Biochemist: Which surface of the target does this binder cover?

Structural biologist: The target is a DUF5666 domain-containing protein from Thermodesulfobacteriota, and the binder is a nanobody. The covered patch mixes strands and loops with a little helix. Greasy and aromatic side chains are exposed on it, with many acidic residues around them.

Biochemist: These are the starting sequences, numbered straight along each chain rather than by an antibody scheme.
Target: MTGLFFLAALCALCPGGRPAWASGDDIRPIRTGVSVSGVVQDDYTEGLLLAADDGTVYLVITPEEVTLEEEEAFHSKNRGTRVTFMGDVYQDEEGSLSLFVKSLP
Starting nanobody: QVQLQESGGGLVQSGGSLRLSCAASRNFLRPYSFGWYRQAPGNQRELVASIRGYALINYVDSVKGRFTISRDIAENTVYLQMNSLNPEDTAVYYCKGLFPEDGKLKKYWGKGTQVTVSS

Modelled complex:
């Protein structure tokens, strides 16, 4: 039975039908370990946004150990100022960019 | 580990409304990304609406003005309000979420909820 089950596993490489209760799928970042500098946006109602020097706007995603209170405090302190983040860049199917940081600078 | 659970699907007549919910099993008060997707029989899964962060919202053209995505951060829940439904909206609707885990972003899908719109 082992050889036939490989065919079923190969069909699982055709995503779209995978059971949702499985462990989360890794997303491949489009760039890793980059420095991104820009201005932290004043408005926080949509999230922590960075307008990079090249005009790109990133949604900054903080890791699990950063609390919402800590993120809000960081935003309050840094809004409208230039900040440099270190992290990995992710892009969704819509082309929207996010910067996943290891810590707040 | 994150689990996503959709609810609120069902059978509705054309012109009717439904509200879908997607509850996450873990606290995600930070601005992660969520999306609603749908798949009709014989078709590929397609994006319907997405929300990034707290309120960065996008809709596919066919649902603009009829569907509204929202989130309740305190309840760890994302909603899709579907108004003015028509039979072409018939599909299984899935919630997708992105969450940090083990120093990476990971993608999770819900199990899906059936929406059927009769003429």

Structural biologist: On the target, I27, L59, I61, L68 and F100 supply much of the greasy surface, and D25, D26, E46, E64, E71, D92, E93 and E94 supply the negative charge. CDR2 lies over E46 and L59, while CDR3 reaches I27, D26 and F100. All the structures here are computed, and every outcome is a modelled change in binding that nobody has measured.

Biochemist: Start in CDR2, with R52E. What happens?

Structural biologist: This mutant comes out behind in the prediction, so the template stays as it is. R52 packs on the target's L59 and S96 and hydrogen-bonds to S98 and to the backbone of L97. E52 has no reliably modelled position, so its own contacts can't be read. The likely problem is the swapped charge, since the target's acidic D92 is close by.

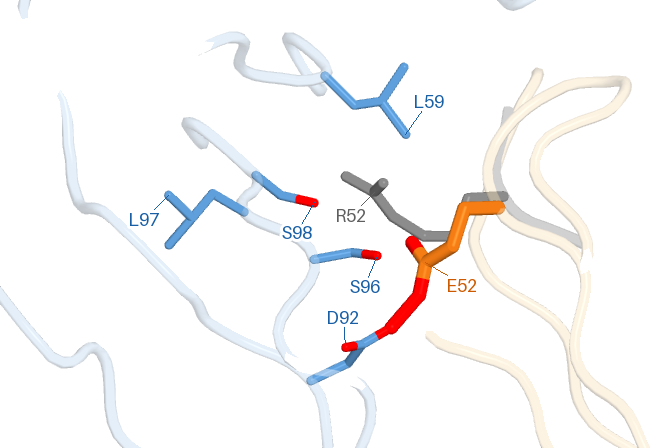
Close-up of R52E with the old side chain in gray, the new one in orange and target residues L59, D92, S96, L97 and S98 in blue. Only one of the repeated predictions is pictured each time, with dashes for its possible hydrogen bonds; the description keeps to bonds found in a majority of the models.

Biochemist: Next is a pair, P31Y in CDR1 with K106H in CDR3.

Structural biologist: The double mutant is inferior by the score, and neither mutation is kept. P31 has no steady contact, whereas Y31 hydrogen-bonds to the backbone of the target's V66. K106 forms a salt bridge with D26 and also touches G24 and D25; H106 keeps only D26, through a hydrogen bond and packing. Histidine is mostly uncharged at neutral pH, so it probably answers that acid less well. The whole pose also shifts, and the two mutations can't be separated.

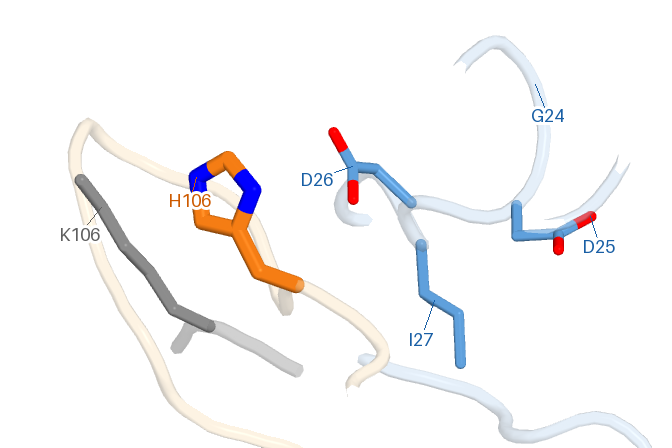
Close-up of K106H beside target residues G24, D25, D26 and I27.

Biochemist: Y108F, near the end of CDR3, removes just a hydroxyl.

Structural biologist: It is computed to be neutral, about level with the template, which is left unchanged. Y108 packs on the target's S23 and G24, and F108 keeps G24. The hydroxyl makes no hydrogen bond to the target in the model, which may be why losing it costs so little.

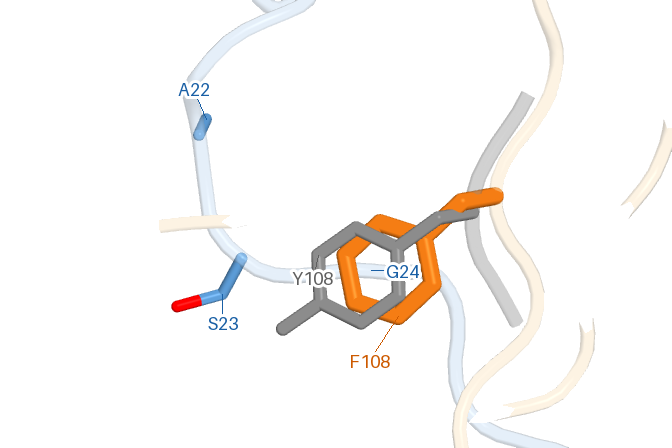
Close-up of Y108F beside target residues A22, S23 and G24.

Biochemist: L105H, also in CDR3?

Structural biologist: That one is computed to be unfavorable, and L105 remains. The leucine packs on the target's I61, Y90 and F100, and its backbone pairs with that of I27. H105 keeps the backbone pairing and the two aromatic contacts but loses I61. A polar ring is probably a poor match for so greasy a site.

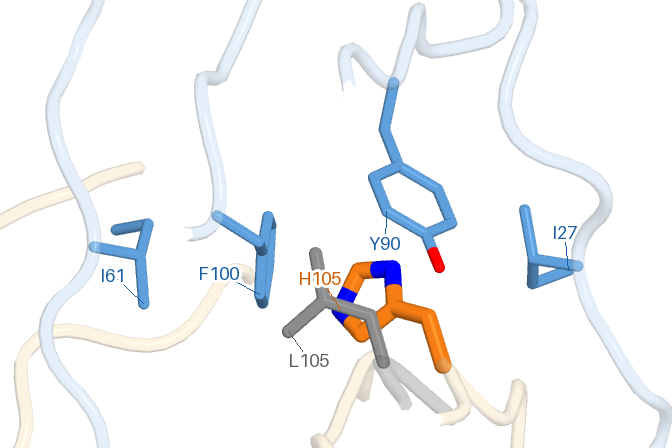
Close-up of L105H beside target residues I27, I61, Y90 and F100.

Biochemist: Two CDR2 mutations together now, G53N and L56F.

Structural biologist: The pair comes out behind, and the template doesn't change. G53 only grazes the target's E46 and L59, while N53 hydrogen-bonds to the backbone of E46 and packs on L59. L56 packs on both of those residues, but F56 keeps only E46. The pose moves as well: neighboring Y54 loses its backbone pairing with E46, and R52 loses S96. The new contacts at N53 don't make up for this in the prediction, though the blame can't be divided.

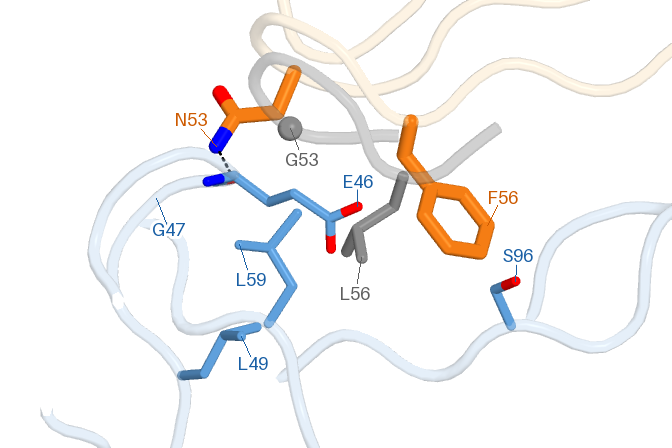
Close-up of L56F and G53N beside target residues E46, G47, L49, L59 and S96.

Biochemist: And tyrosine at two places, G53Y with L105Y?

Structural biologist: By the score this mutant is far inferior, so both residues revert. Neither tyrosine is placed with confidence, which leaves no contacts to compare. Bulk is a reasonable suspect, because both new side chains are larger than the old ones, but the model can't say which does the harm.

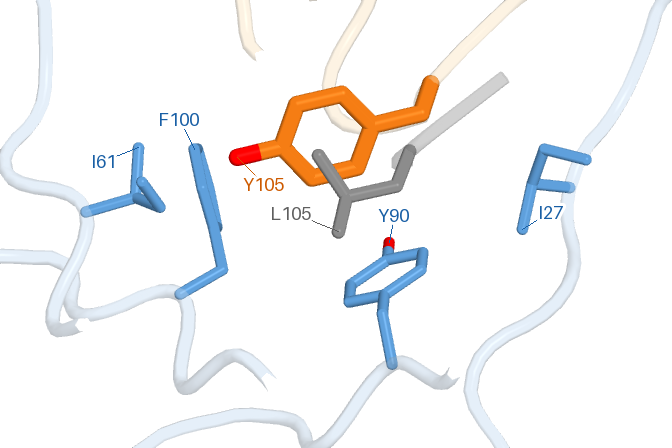
Close-up of L105Y beside target residues I27, I61, Y90 and F100.

Biochemist: K107A shortens a CDR3 side chain next to an acidic stretch.

Structural biologist: It comes out ahead in the prediction, and A107 joins the template. K107 pairs backbone to backbone with the target's D25 and packs on I27, and A107 does exactly the same. The lysine's charge forms no salt bridge here, so the long side chain seems dispensable. The contacts don't show why removing it should help.

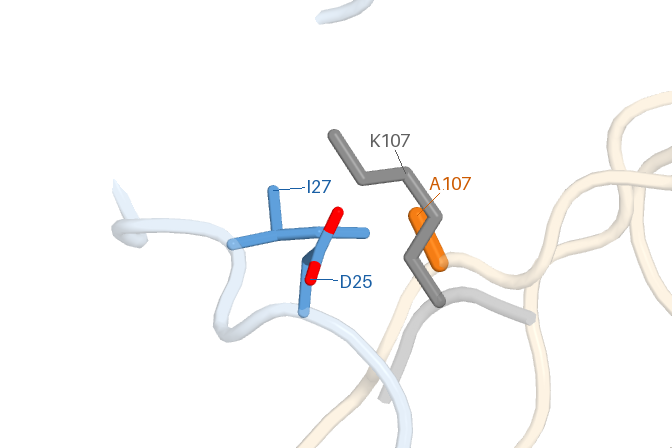
Close-up of K107A beside target residues D25 and I27.

Biochemist: On that template, L98I and K104R, both in CDR3.

Structural biologist: The double mutant is superior by the score, and both mutations are carried forward. I98 still packs on the target's I27, and R104 keeps the salt bridge with D26. Elsewhere, the binder's K96 now pairs with E93. Both swaps preserve the character of the side chain, greasy for greasy and positive for positive, so the contacts fit the result without showing which mutation matters.

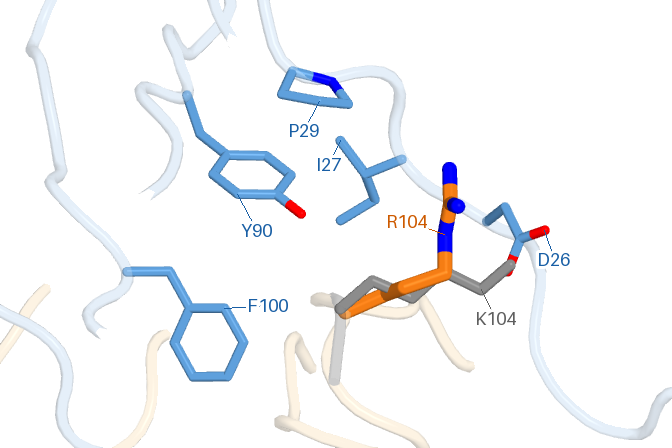
Close-up of K104R beside target residues D26, I27, P29, Y90 and F100.

Biochemist: Then R104W, joined by L56K in CDR2.

Structural biologist: Computed to be unfavorable, so R104 and L56 stay. W104 gives up the salt bridge with the target's D26 and packs on P29 instead. K56 holds on to E46 but loses L59. Each mutation costs a contact that suits the old side chain, and the pair leaves their shares unknown.

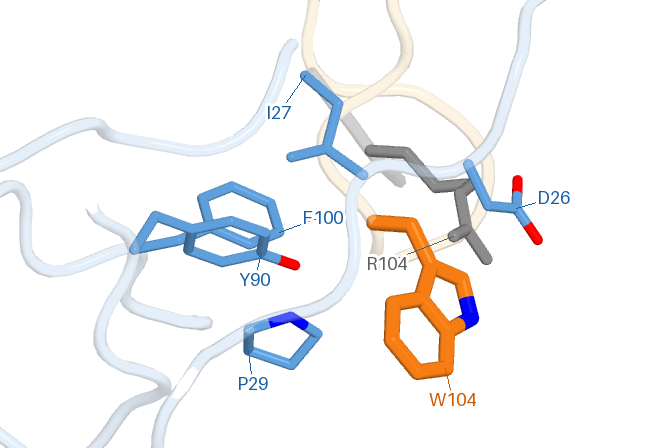
Close-up of R104W beside target residues D26, I27, P29, Y90 and F100.

Biochemist: Two isoleucines in CDR2, R52I and L56I?

Structural biologist: This mutant comes out behind, and the template is unchanged. I52 loses every contact R52 has with L59, S96, L97 and S98, and rests against D92. A greasy side chain can neither hydrogen-bond nor balance that acid's charge, a plausible reason for the loss. I56 keeps E46 and drops L59, so it may contribute too.

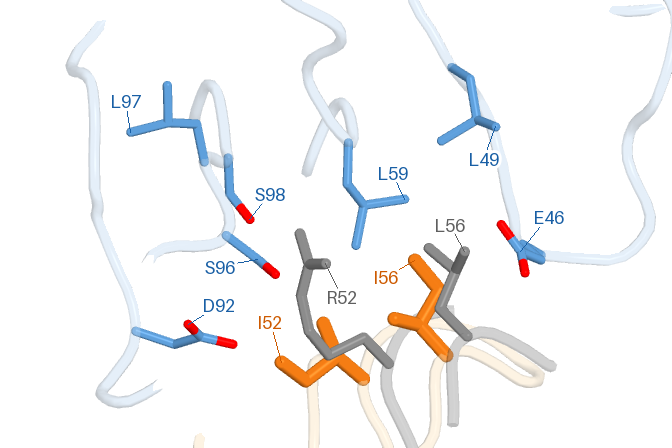
Close-up of R52I and L56I beside target residues E46, L49, L59, D92, S96, L97 and S98.

Biochemist: Y32S in CDR1 with E101Q in CDR3. One removes an aromatic ring, the other a negative charge.

Structural biologist: The pair is computed to be favorable, and S32 and Q101 enter the template. In the current model Y32 only grazes the target's E64, while S32 packs on I61. E101 brushes S23, and Q101 brushes E64 instead. There are losses, namely the salt bridges from K96 to E93 and from K106 to D26, and gains, including a backbone pairing between A55 and E46. Having one less acid near E64 may help, but the pair doesn't isolate that.

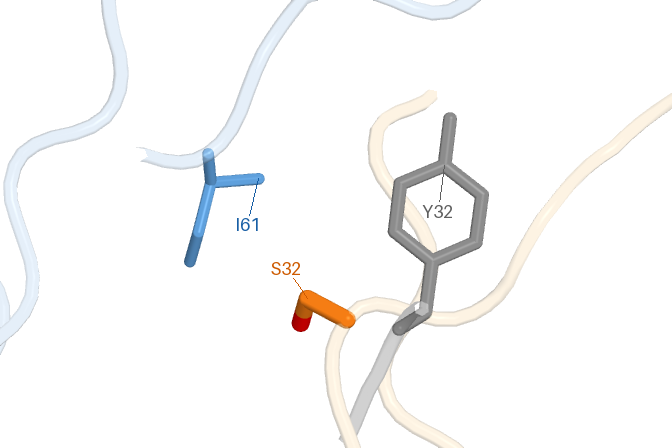
Close-up of Y32S, with the old binder laid onto the new pose, beside target residue I61.

Biochemist: R30G in CDR1, and D102S in CDR3?

Structural biologist: Inferior by the score, so R30 and D102 remain. R30 packs on the target's L68, forms a salt bridge with E71 and hydrogen-bonds to the backbone of V66. G30 has no side chain and makes no steady contact. S102 keeps the backbone hydrogen bond to E64 and removes a like charge beside it, yet the pair still loses. The missing arginine is the likelier cause, though this mutant can't prove it.

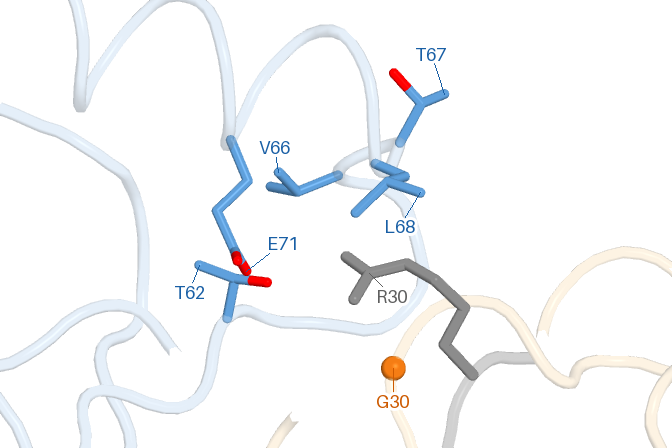
Close-up of R30G beside target residues T62, V66, T67, L68 and E71.

Biochemist: S50G and L56R, both in CDR2.

Structural biologist: This double mutant comes out far behind, and neither mutation is kept. S50 hydrogen-bonds to the target's E94, which G50 cannot do without a side chain. R56 still packs on E46 but loses L59. Even a positive charge beside E46 doesn't rescue the pair in the prediction.

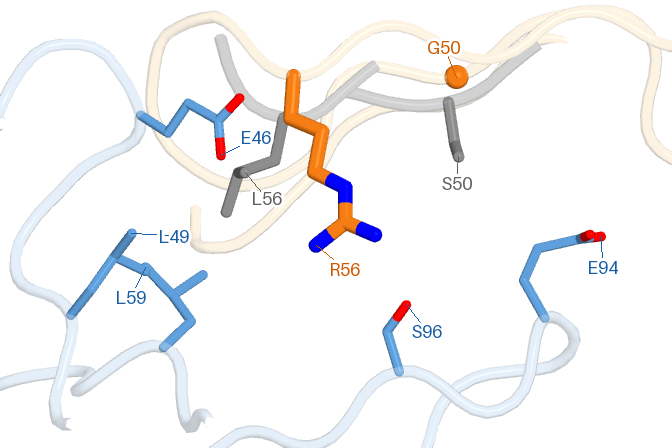
Close-up of L56R and S50G beside target residues E46, L49, L59, E94 and S96.

Biochemist: In CDR3, P100N with R104M?

Structural biologist: Computed to be unfavorable; P100 and R104 stay. P100 packs on the target's I61, P63 and F100. N100 loses I61, although it touches E64 and hydrogen-bonds to the backbone of T62. M104 still packs on D26, but being uncharged it can't form the salt bridge. That loss is a sensible partial explanation, with the share of N100 unresolved.

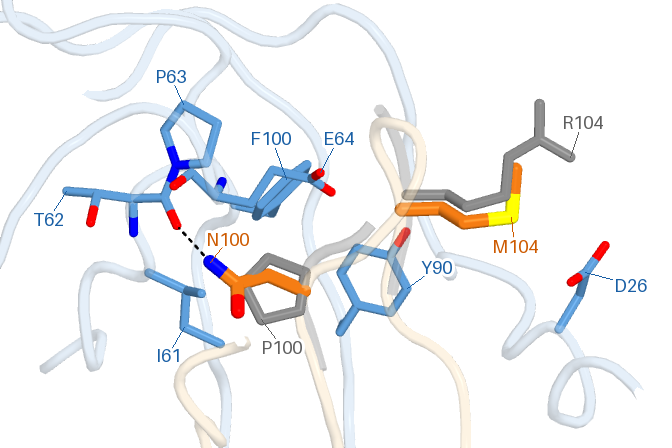
Close-up of P100N and R104M beside target residues D26, I61, T62, P63, E64, Y90 and F100.

Biochemist: Moving an aromatic ring by one position in CDR2: G53Y with Y54A.

Structural biologist: Far inferior by the score, and the template holds. Y54 packs on the target's Y44, E46, G47 and L68, hydrogen-bonds to Y44 and E71, and pairs through its backbone with E46. A54 merely grazes T45. Y53 does pack on E46 and G47, but that recovers only part of what is lost. Alanine is probably too small to fill the space.

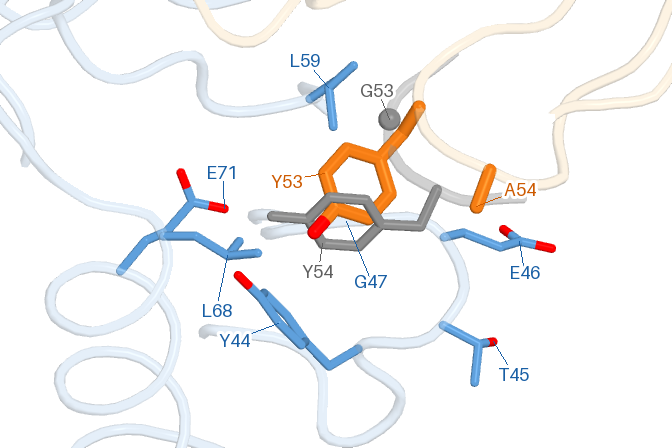
Close-up of Y54A and G53Y beside target residues Y44, T45, E46, G47, L59, L68 and E71.

Biochemist: Y54N keeps some polarity there. It comes with P100Y.

Structural biologist: The pair comes out far behind, so Y54 and P100 are retained. N54 keeps the backbone pairing with the target's E46 and hydrogen-bonds to the backbone of Y44, but it loses L68 and E71. It is smaller than tyrosine and has no ring, which probably matters. Y100 gains T62 while losing I61, and its share can't be separated.

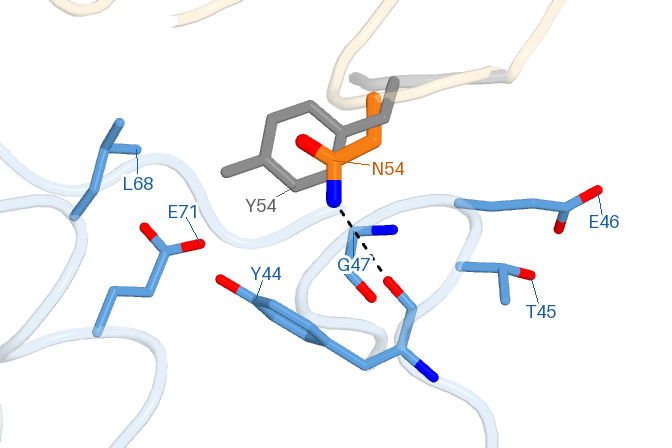
Close-up of Y54N beside target residues Y44, T45, E46, G47, L68 and E71.

Biochemist: A55F in CDR2 with D102E in CDR3?

Structural biologist: The prediction puts this mutant behind, and the template carries on unchanged. F55 still packs on the target's E46 but loses the backbone pairing that A55 makes with it, perhaps because the larger side chain fits less easily. E102 keeps the backbone hydrogen bond to E64. Neither mutation is tested alone.

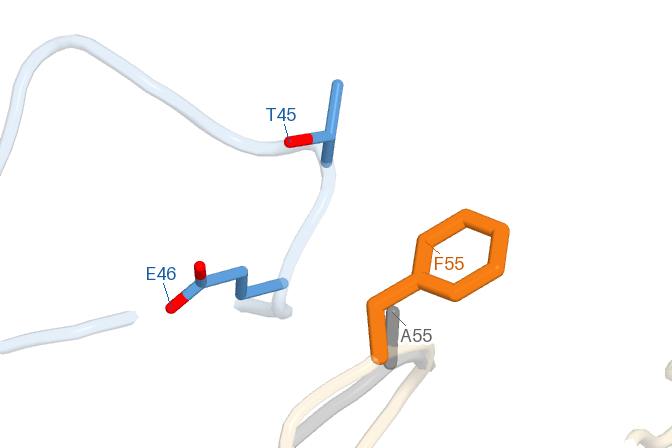
Close-up of A55F beside target residues T45 and E46.

Biochemist: Back in CDR1, L29P with P31A.

Structural biologist: Superior by the score, and both mutations are adopted. P29 packs on the target's E64 just as L29 does, and neither P31 nor A31 has a steady contact. Several contacts disappear elsewhere, including the hydrogen bond from R30 to the backbone of V66. The contacts therefore don't explain the gain.

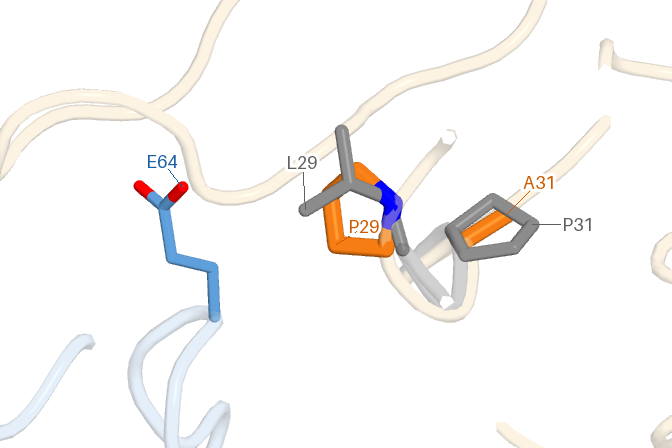
Close-up of L29P and P31A beside target residue E64.

Biochemist: P29H, then, with L56F.

Structural biologist: Far behind in the prediction; P29 and L56 stay. H29 keeps the contact with the target's E64, and F56 keeps E46 and adds L49. The binder's L105 no longer packs on I27, but that alone hardly accounts for so large a drop. The cause remains open.

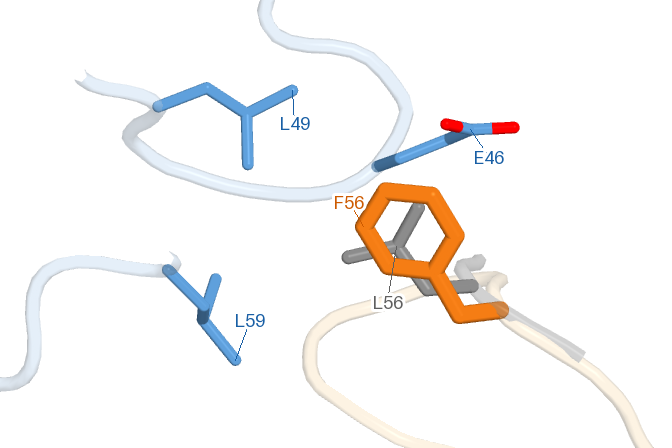
Close-up of L56F beside target residues E46, L49 and L59.

Biochemist: So which design ends up best?

Structural biologist: The template that took in L29P and P31A. It also carries Y32S, L98I, E101Q, K104R and K107A, and it is predicted to be far better than the start.
Best design: QVQLQESGGGLVQSGGSLRLSCAASRNFPRASSFGWYRQAPGNQRELVASIRGYALINYVDSVKGRFTISRDIAENTVYLQMNSLNPEDTAVYYCKGIFPQDGRLKAYWGKGTQVTVSS

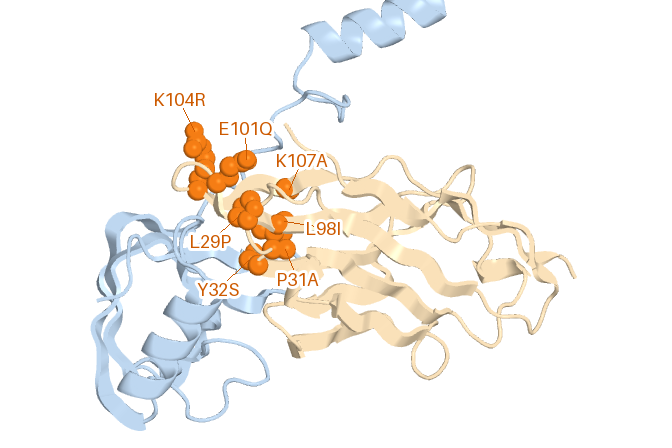
The whole final complex, with the target in pale blue, the binder in pale orange and the side chains that differ from the start as orange spheres.

Biochemist: What does this target want from a binder?

Structural biologist: The predictions favor a few anchors. Position 52 wants arginine, for the polar groups around L97 and S98 and the acid D92; glutamate fails alone, and isoleucine fails in a pair. Position 105 wants leucine against I27, I61, Y90 and F100, since histidine alone is worse. Position 54 favors tyrosine over E46, G47 and E71, as both smaller replacements lose heavily, though always with a partner mutation.

Biochemist: And the charged rim?

Structural biologist: A positive side chain at 104 suits D26, with arginine in the best design and both uncharged replacements in losing pairs. Arginine at 30, facing L68 and E71, and serine at 50, facing E94, also look worth keeping, on paired evidence only. But positive charge isn't welcome everywhere: alanine beats lysine at 107, and lysine or arginine at 56 appears only in losing mutants.

Biochemist: What should a designer avoid?

Structural biologist: Avoid acids at 52, polar side chains at 105 and small ones at 54. Be wary of replacing L56 or P100, or of adding bulk at 53 or 55; every such mutant loses, though none tests the change alone. There is more freedom at 108, where tyrosine and phenylalanine score alike. Proline at 29, alanine at 31 and serine at 32 are favored too, but only as parts of pairs, so their separate worth is unknown.